The site on this transcription elongation factor from Polyangium poses a mixed chemical problem. Valine, isoleucine, leucine and proline side chains lie among lysines, arginines and small polar residues, across both helices and loops, so a binder must cope with greasy and charged groups side by side. The binder here is a helical minibinder of 85 residues. All structures and binding effects below are computed predictions, not experimental measurements.

Target sequence: MPEKKTIERARQDQREGKAPSTQAGEFVREEIEHVKEGKHGVKNPKQAIAIALSKARRAGVSVPPPAPGKAKERTRRQAKRDLEKGKKEGPLRKKAA

Starting binder sequence: GISERQARLYVRQFKEVIDLFREYGIDYSKEQIVELVAALNSKGLSKKEIKEMKRKLRVAYNVIVRMGPDKPVEEYAEEVMRELA

A model of the two together, with the target as the first chain:
């Protein structure tokens, strides 16, 4: 679960019109700190970044899934599920209705 | 020094992170990358060993930046081994 300060920084990025990649960068920075603190059994840096991007998507940041052929189907499907959850429930979601 | 195996591992991990950060446009610092890679490789190491590992990681990062992208892992690893010899 992302820390409240990460959400607030990403929300401020949104208000300033910054790209989703900038917003996601806040979650990546938090994830680096979590790995340093020993909070995850992460085996490599790619996994750490993938966790951070999943958290960003679930929070409502519009980080697109990897393109077809760039990642395994399971990975792409998980990214889409994260995005759907973020649109429905994420604290950073853009309200469509 | 550093073994060839370990030099290659550090190089692979740095390249993976750098490539992802570029793909998503994420800003990073040298120290953030060093700390991440160190944390992932610190199991069973003492504080002194971790400090020495971080010193080696900074050398490896500098080699990758100096040599630029798109070289084989082996080429970066050889230069890292030479720098730490």
């Amino acid at each position: 679960m992302p820390e409240k300060k990460t959400i607030e920084r990403a929300r401020q990025d949104q208000r300033e019109g910054k790209a989703p990649s900038t917003q996601a960068g806040e979650f990546v920075r938090e994830e680096i700190e979590h790995v340093k603190e020993g909070k995850h059994g992460v085996k490599n840096p790619k996994q750490a970044i993938a966790i951070a991007l999943s958290k960003a998507r679930r929070a409502g940041v519009s980080v697109p899934p990897p393109a077809p052929g760039k990642a395994k189907e399971r990975t792409r499907r998980q990214a889409k599920r994260d995005l759907e959850k973020g649109k429905k429930e994420g604290p950073l979601r853009k309200k469509a209705a | 020094g550093i073994s060839e195996r370990q030099a290659r591992l550090y190089v692979r991990q740095f390249k993976e992170v750098i490539d992802l950060f570029r793909e998503y446009g994420i800003d990073y610092s040298k120290e953030q990358i060093v700390e991440l890679v160190a944390a992932l490789n610190s199991k069973g190491l003492s504080k002194k060993e971790i400090k020495e590992m971080k010193r080696k990681l900074r050398v490896a990062y500098n080699v990758i930046v100096r040599m630029g992208p798109d070289k084989p892992v082996e080429e970066y690893a050889e230069e890292v081994m030479r720098e730490l010899a």

Each variant is made from, and compared with, the best design so far. Residues belong to the binder unless marked as the target's.

## Alanine 39

A39, in helix 2, rests against target V35 and K36. Is complex formation favoured or disfavoured by swapping A to Q at position 39?

Result: Disfavoured, in the prediction, so alanine stays. The variant cannot be placed reliably on the target, leaving its contacts unknown. Glutamine may be too long for a spot that accommodates a methyl group.

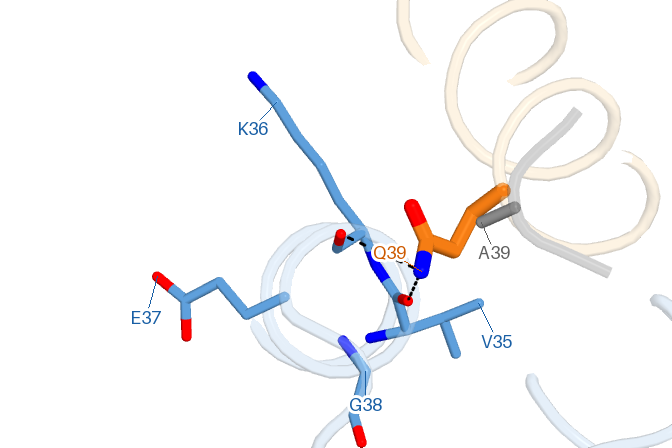
A to Q at position 39, with the old side chain gray, the new one orange, and target V35, K36, E37 and G38 blue. The close-ups each come from a single predicted structure, whose polar contacts are dashed; a bond that most other predictions lack is treated as absent in the text.

## Aspartate 27

D27 lies in a loop and makes no lasting contact with the target. What consequence does D to W at position 27 have for binding?

Result: Essentially none is predicted, and the swap is dropped. Tryptophan only grazes target S21, so its large ring probably buries little surface.

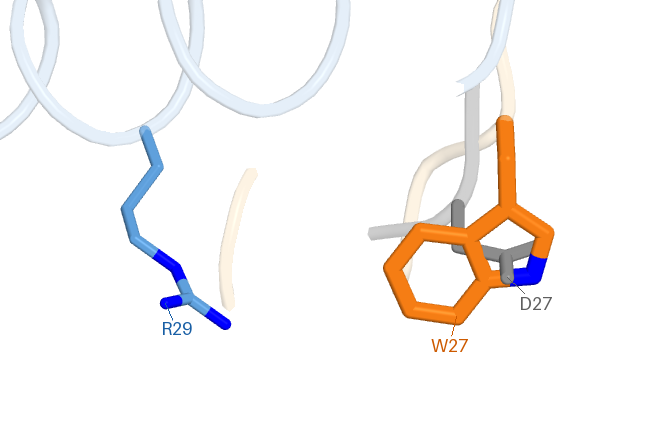
D to W at position 27, shown with target R29.

## Tyrosine 24

Y24, in helix 1, lies against target L53 and V63, and its backbone hydrogen-bonds to target S21. Good or bad for binding: Y to H at position 24?

Result: Neither, as modelled, so tyrosine stays. Histidine meets target L53 and P66, the backbone bond to target S21 passes to G25, and V17 loses touch with target I49. The smaller ring seems to trade one set of contacts for a comparable one.

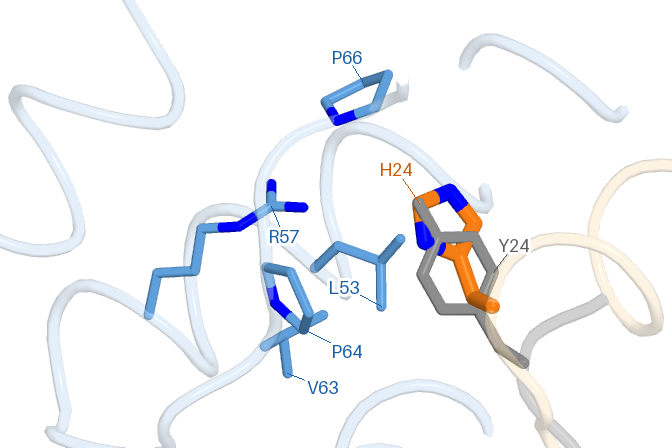
Y to H at position 24, shown with target L53, R57, V63, P64 and P66.

## Arginine 55

R55, in helix 3, has no consistent partner on the target. Would the variant with R to E at position 55 improve on the best design so far?

Result: No, it is a predicted sideways move and is not kept. Glutamate does not engage the target either, which probably explains why reversing the charge matters so little.

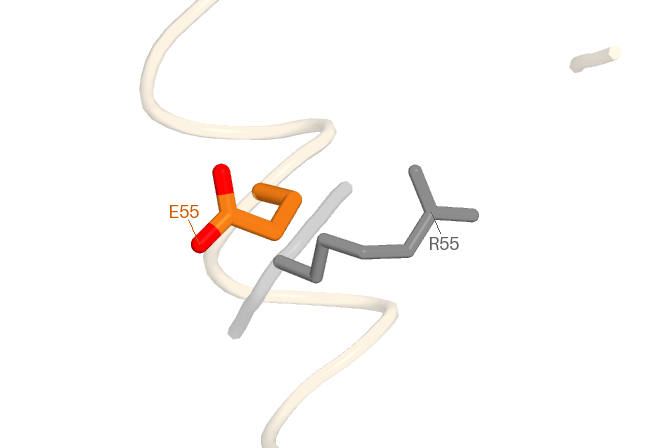
R to E at position 55, with no target residue close enough to be drawn.

## Glutamine 13 and isoleucine 26

Q13, in helix 1, touches target P45, while the loop residue I26 brushes target S21, G25 and V28. Is complex formation favoured or disfavoured by Q to R at position 13 together with I to V at position 26?

Result: Disfavoured, by computation, and neither swap is kept. No dependable bound arrangement emerges. Arginine adds positive charge near a lysine-bearing stretch of the target, and valine removes a little hydrophobic surface, but their effects cannot be separated.

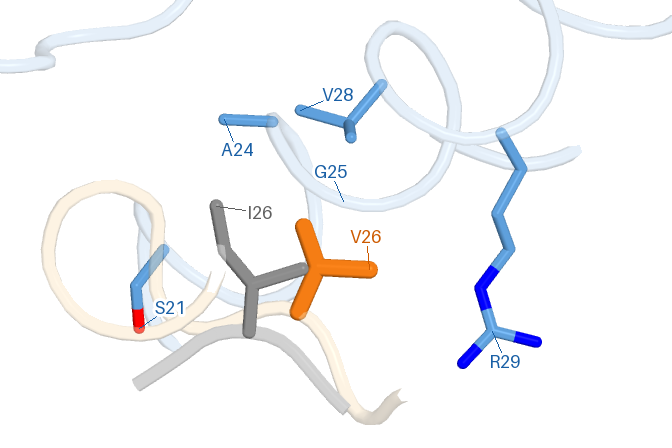
I to V at position 26, laid onto the earlier design's pose, with target S21, A24, G25, V28 and R29.

## Glutamine 13

Q13 therefore still sits against target P45. What consequence does Q to E at position 13 have for binding?

Result: Predicted binding is about unchanged, and glutamine stays. Glutamate has nearly the same shape and touches the same proline, suggesting that this contact gains little from a negative charge.

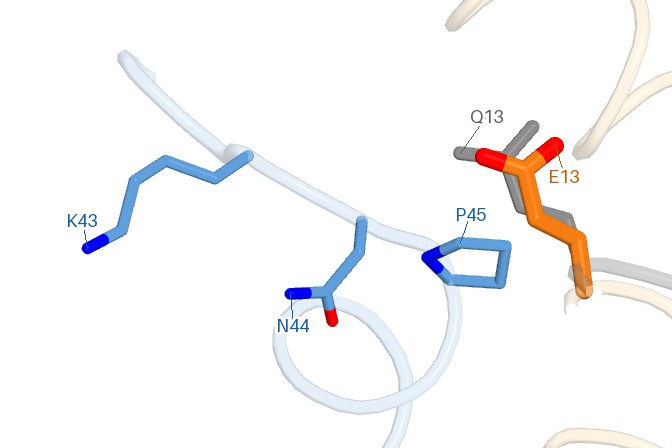
Q to E at position 13, shown with target K43, N44 and P45.

## Glutamate 16

E16, in helix 1, makes only glancing contact with target N44, P45 and K46. Good or bad for binding: E to Y at position 16?

Result: Bad, according to the prediction, so glutamate remains. Where this variant sits on the target is uncertain. A bulky, rigid ring may fit poorly here, though there are no reliable contacts to confirm that.

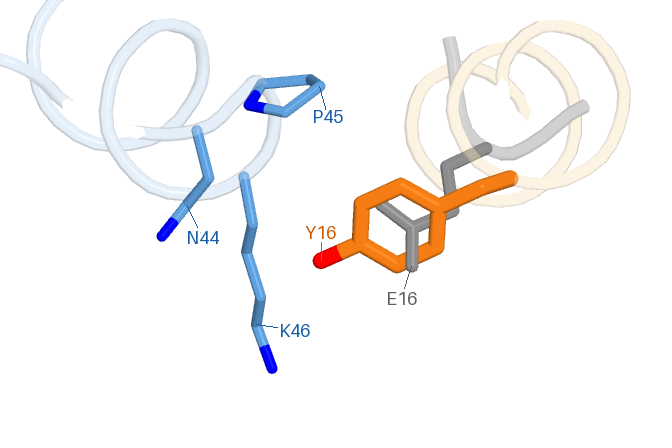
E to Y at position 16, shown with target N44, P45 and K46.

## Leucine 20

L20, in helix 1, leans on target K46 and I49. Would the variant with L to E at position 20 improve on the best design so far?

Result: Yes, it is a predicted improvement and is carried forward. Glutamate keeps both contacts and adds a salt bridge to target K46, while the G25 backbone gains a hydrogen bond to target S21. Glutamate's methylene groups probably preserve some of leucine's packing while its carboxylate pairs with the lysine.

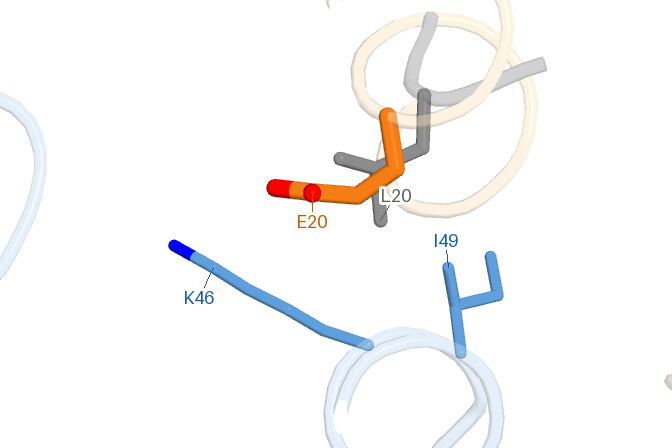
L to E at position 20, shown with target K46 and I49.

## Glutamate 20

E20 now touches target I49 and both packs and pairs with target K46. Is complex formation favoured or disfavoured by E to M at position 20?

Result: Disfavoured, as modelled, so glutamate stays. Methionine reaches the same residues but cannot form the salt bridge. Both leucine and methionine trail glutamate, which points to charge as the likely advantage.

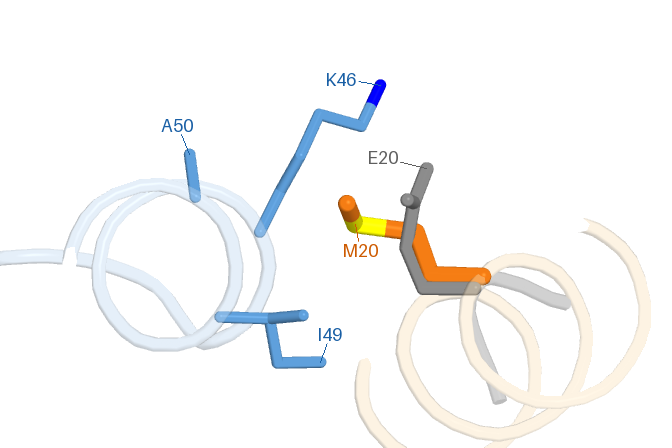
E to M at position 20, shown with target K46, I49 and A50.

## Aspartate 27 and glutamine 32

The loop residue D27 has no regular target contact, and Q32, in helix 2, just skims target R29 and I32. What consequence do D to P at position 27 and Q to M at position 32 together have for binding?

Result: Predicted binding becomes much stronger, and both swaps are carried forward. Proline settles against target T22, and methionine against target V28 and R29. Elsewhere, E16 gains contact with target K46 and L36 with target I49, although K54 comes near the similarly charged target K36. Proline may stiffen the loop while methionine covers hydrophobic surface, but this variant cannot apportion the credit.

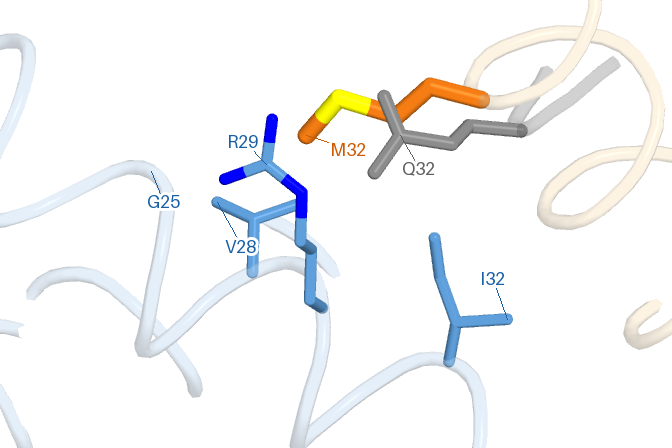
Q to M at position 32, shown with target G25, V28, R29 and I32.

## Glutamate 16 and an amide

In the best design so far, E16 lies against target P45 and K46. Good or bad for binding: E to Q at position 16?

Result: Neither good nor bad in the prediction, and glutamate is retained. Glutamine holds the same contacts, so negative charge appears dispensable here despite the neighbouring lysine.

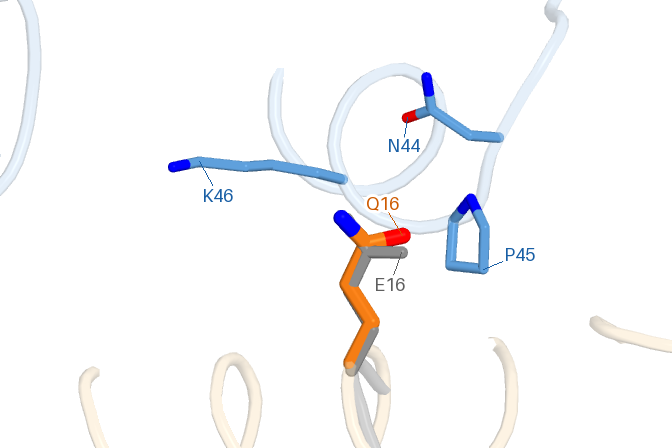
E to Q at position 16, shown with target N44, P45 and K46.

## Leucine 40

L40, in helix 2, nestles among target V35, V42, N44 and P45. Would the variant with L to W at position 40 improve on the best design so far?

Result: No, it is a large predicted setback, and leucine stays. Tryptophan still touches target N44 and P45 and hydrogen-bonds to the backbone of target K43, but loses both valines. Q13 and E16 come away from target P45, and Y24 from target V63. New contacts of I26, M32 and E35 with target V28, I32 and K36, respectively, do not compensate. The ring is probably too large for leucine's niche and shifts the wider interface.

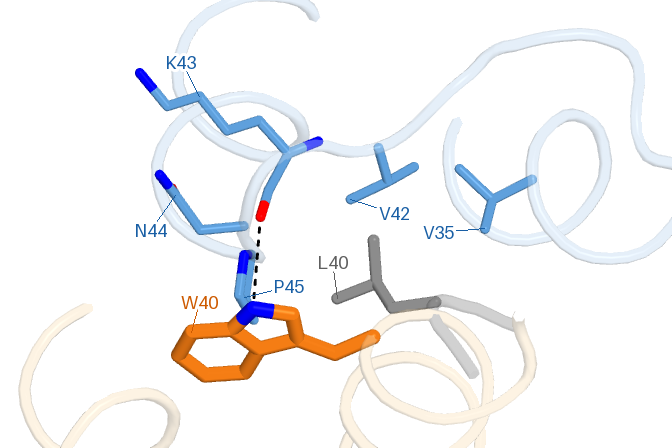
L to W at position 40, shown with target V35, V42, K43, N44 and P45.

## Valine 17

V17, in helix 1, presses on target P45. Is complex formation favoured or disfavoured by V to G at position 17?

Result: Favoured, by computation, and the swap is carried forward. Glycine itself hardly reaches target P45 and I49, but E16 gains contact with target N44, and L36 with target P45. Removing the branched side chain may let its neighbours settle closer, outweighing glycine's usual cost to helix stability.

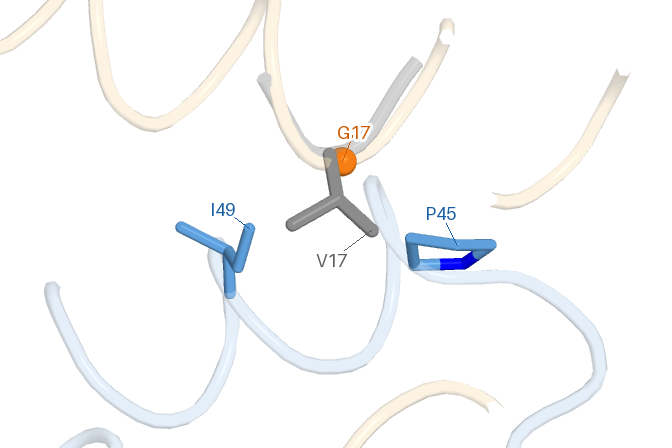
V to G at position 17, shown with target P45 and I49.

## Glutamate 16 and a hydrocarbon

E16 now contacts target N44, P45 and K46 and hydrogen-bonds to that lysine's backbone. What consequence does E to L at position 16 have for binding?

Result: Little or none is expected, so glutamate stays. Leucine keeps target N44 and P45 but gives up target K46 and the hydrogen bond. The contacts alone do not explain why that loss is tolerated.

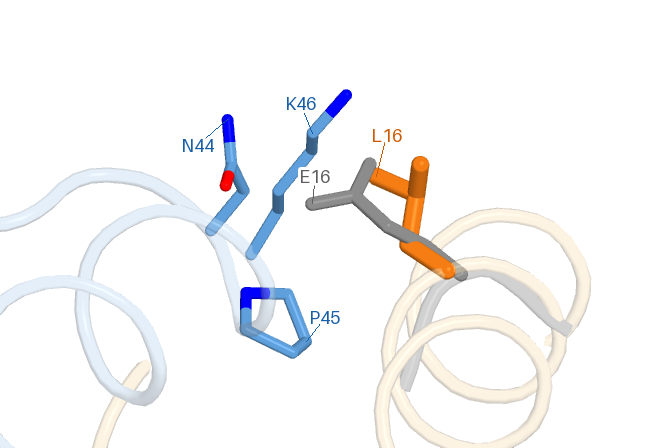
E to L at position 16, shown with target N44, P45 and K46.

## Arginine 12

R12, in helix 1, forms no persistent contact with the target. Good or bad for binding: R to K at position 12?

Result: Neither, as predicted, and arginine remains. Lysine keeps the positive charge and likewise finds no target partner, so the interface presumably changes little.

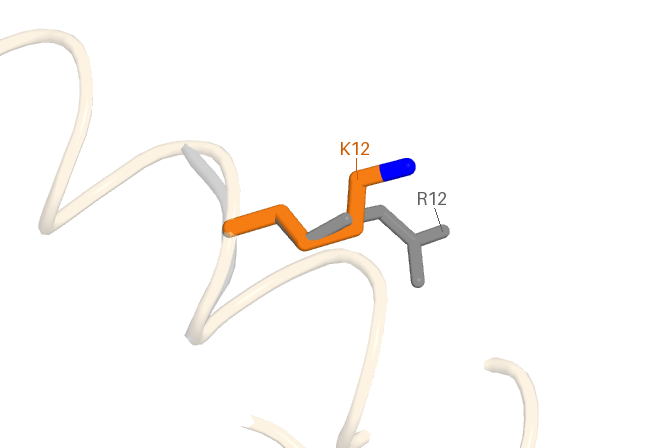
R to K at position 12, with no target residue near enough to be drawn.

## Proline 27

P27, in the loop between helices 1 and 2, rests on target T22. Would the variant with P to R at position 27 improve on the best design so far?

Result: No, the prediction is a severe setback, and proline stays. Arginine finds no stable hold on the target. Farther away, E16 loses target N44 and P45 and its hydrogen bond to the target K46 backbone, while E23, I26 and L36 pick up target K70, L53 and A48, respectively. Such widespread changes suggest that proline sets a loop shape that positions the helices.

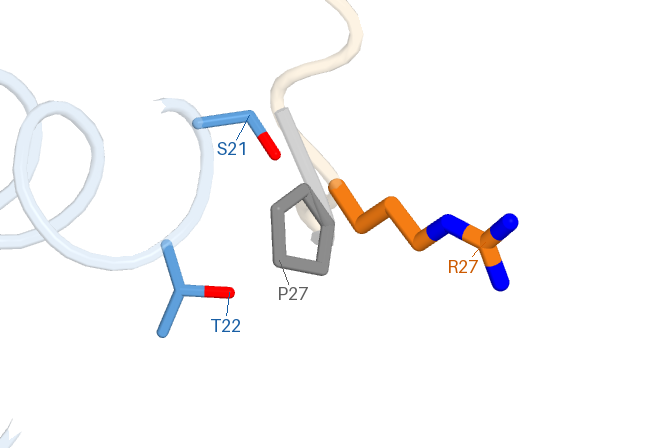
P to R at position 27, shown with target S21 and T22.

## Which design ranks highest overall?

The best design combines L to E at position 20, D to P at position 27, Q to M at position 32 and V to G at position 17. It is predicted to bind far better than the start, with a confidently modelled interface.

Its sequence: GISERQARLYVRQFKEGIDEFREYGIPYSKEMIVELVAALNSKGLSKKEIKEMKRKLRVAYNVIVRMGPDKPVEEYAEEVMRELA

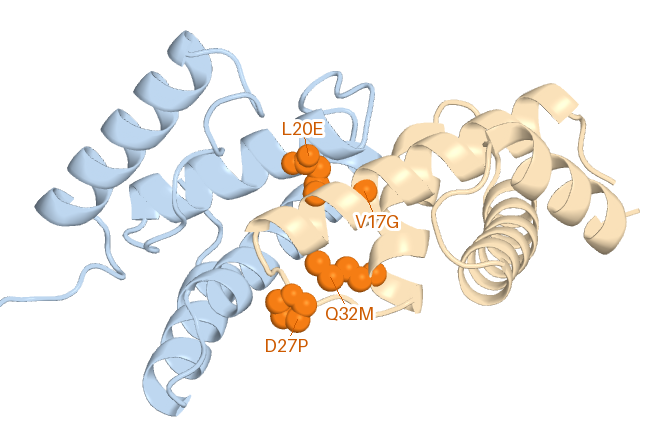
The whole final complex, with the target pale blue, the binder pale orange, and side chains that differ from the start as orange spheres.

## What does this target want from a binder?

The predictions favour a closely fitted hydrophobic centre. L40 and the small A39 cover the area around target V35, while F21, M32 and L36 between them cover target V28, I32, P45 and I49. F21 and L36 are never varied, and M32 is never tested alone, so their roles are inferred from contacts. Beside target P45, glycine at position 17 is preferred to valine.

Around this centre, they favour proline at position 27, a ring such as tyrosine or histidine at 24, and glutamate at 20 beside target K46. In the final model E20 keeps its packing, though its salt bridge is no longer evident; E35 pairs with target K36, and the G25 backbone bonds to target S21. Position 16 accepts glutamate, glutamine or leucine, and position 13 glutamine or glutamate.

The predictions argue against extra bulk in the form of tyrosine at 16, glutamine at 39 and especially tryptophan at 40, and against trading the loop proline for arginine. The swaps at positions 12 and 55, outside the interface, bring no predicted benefit.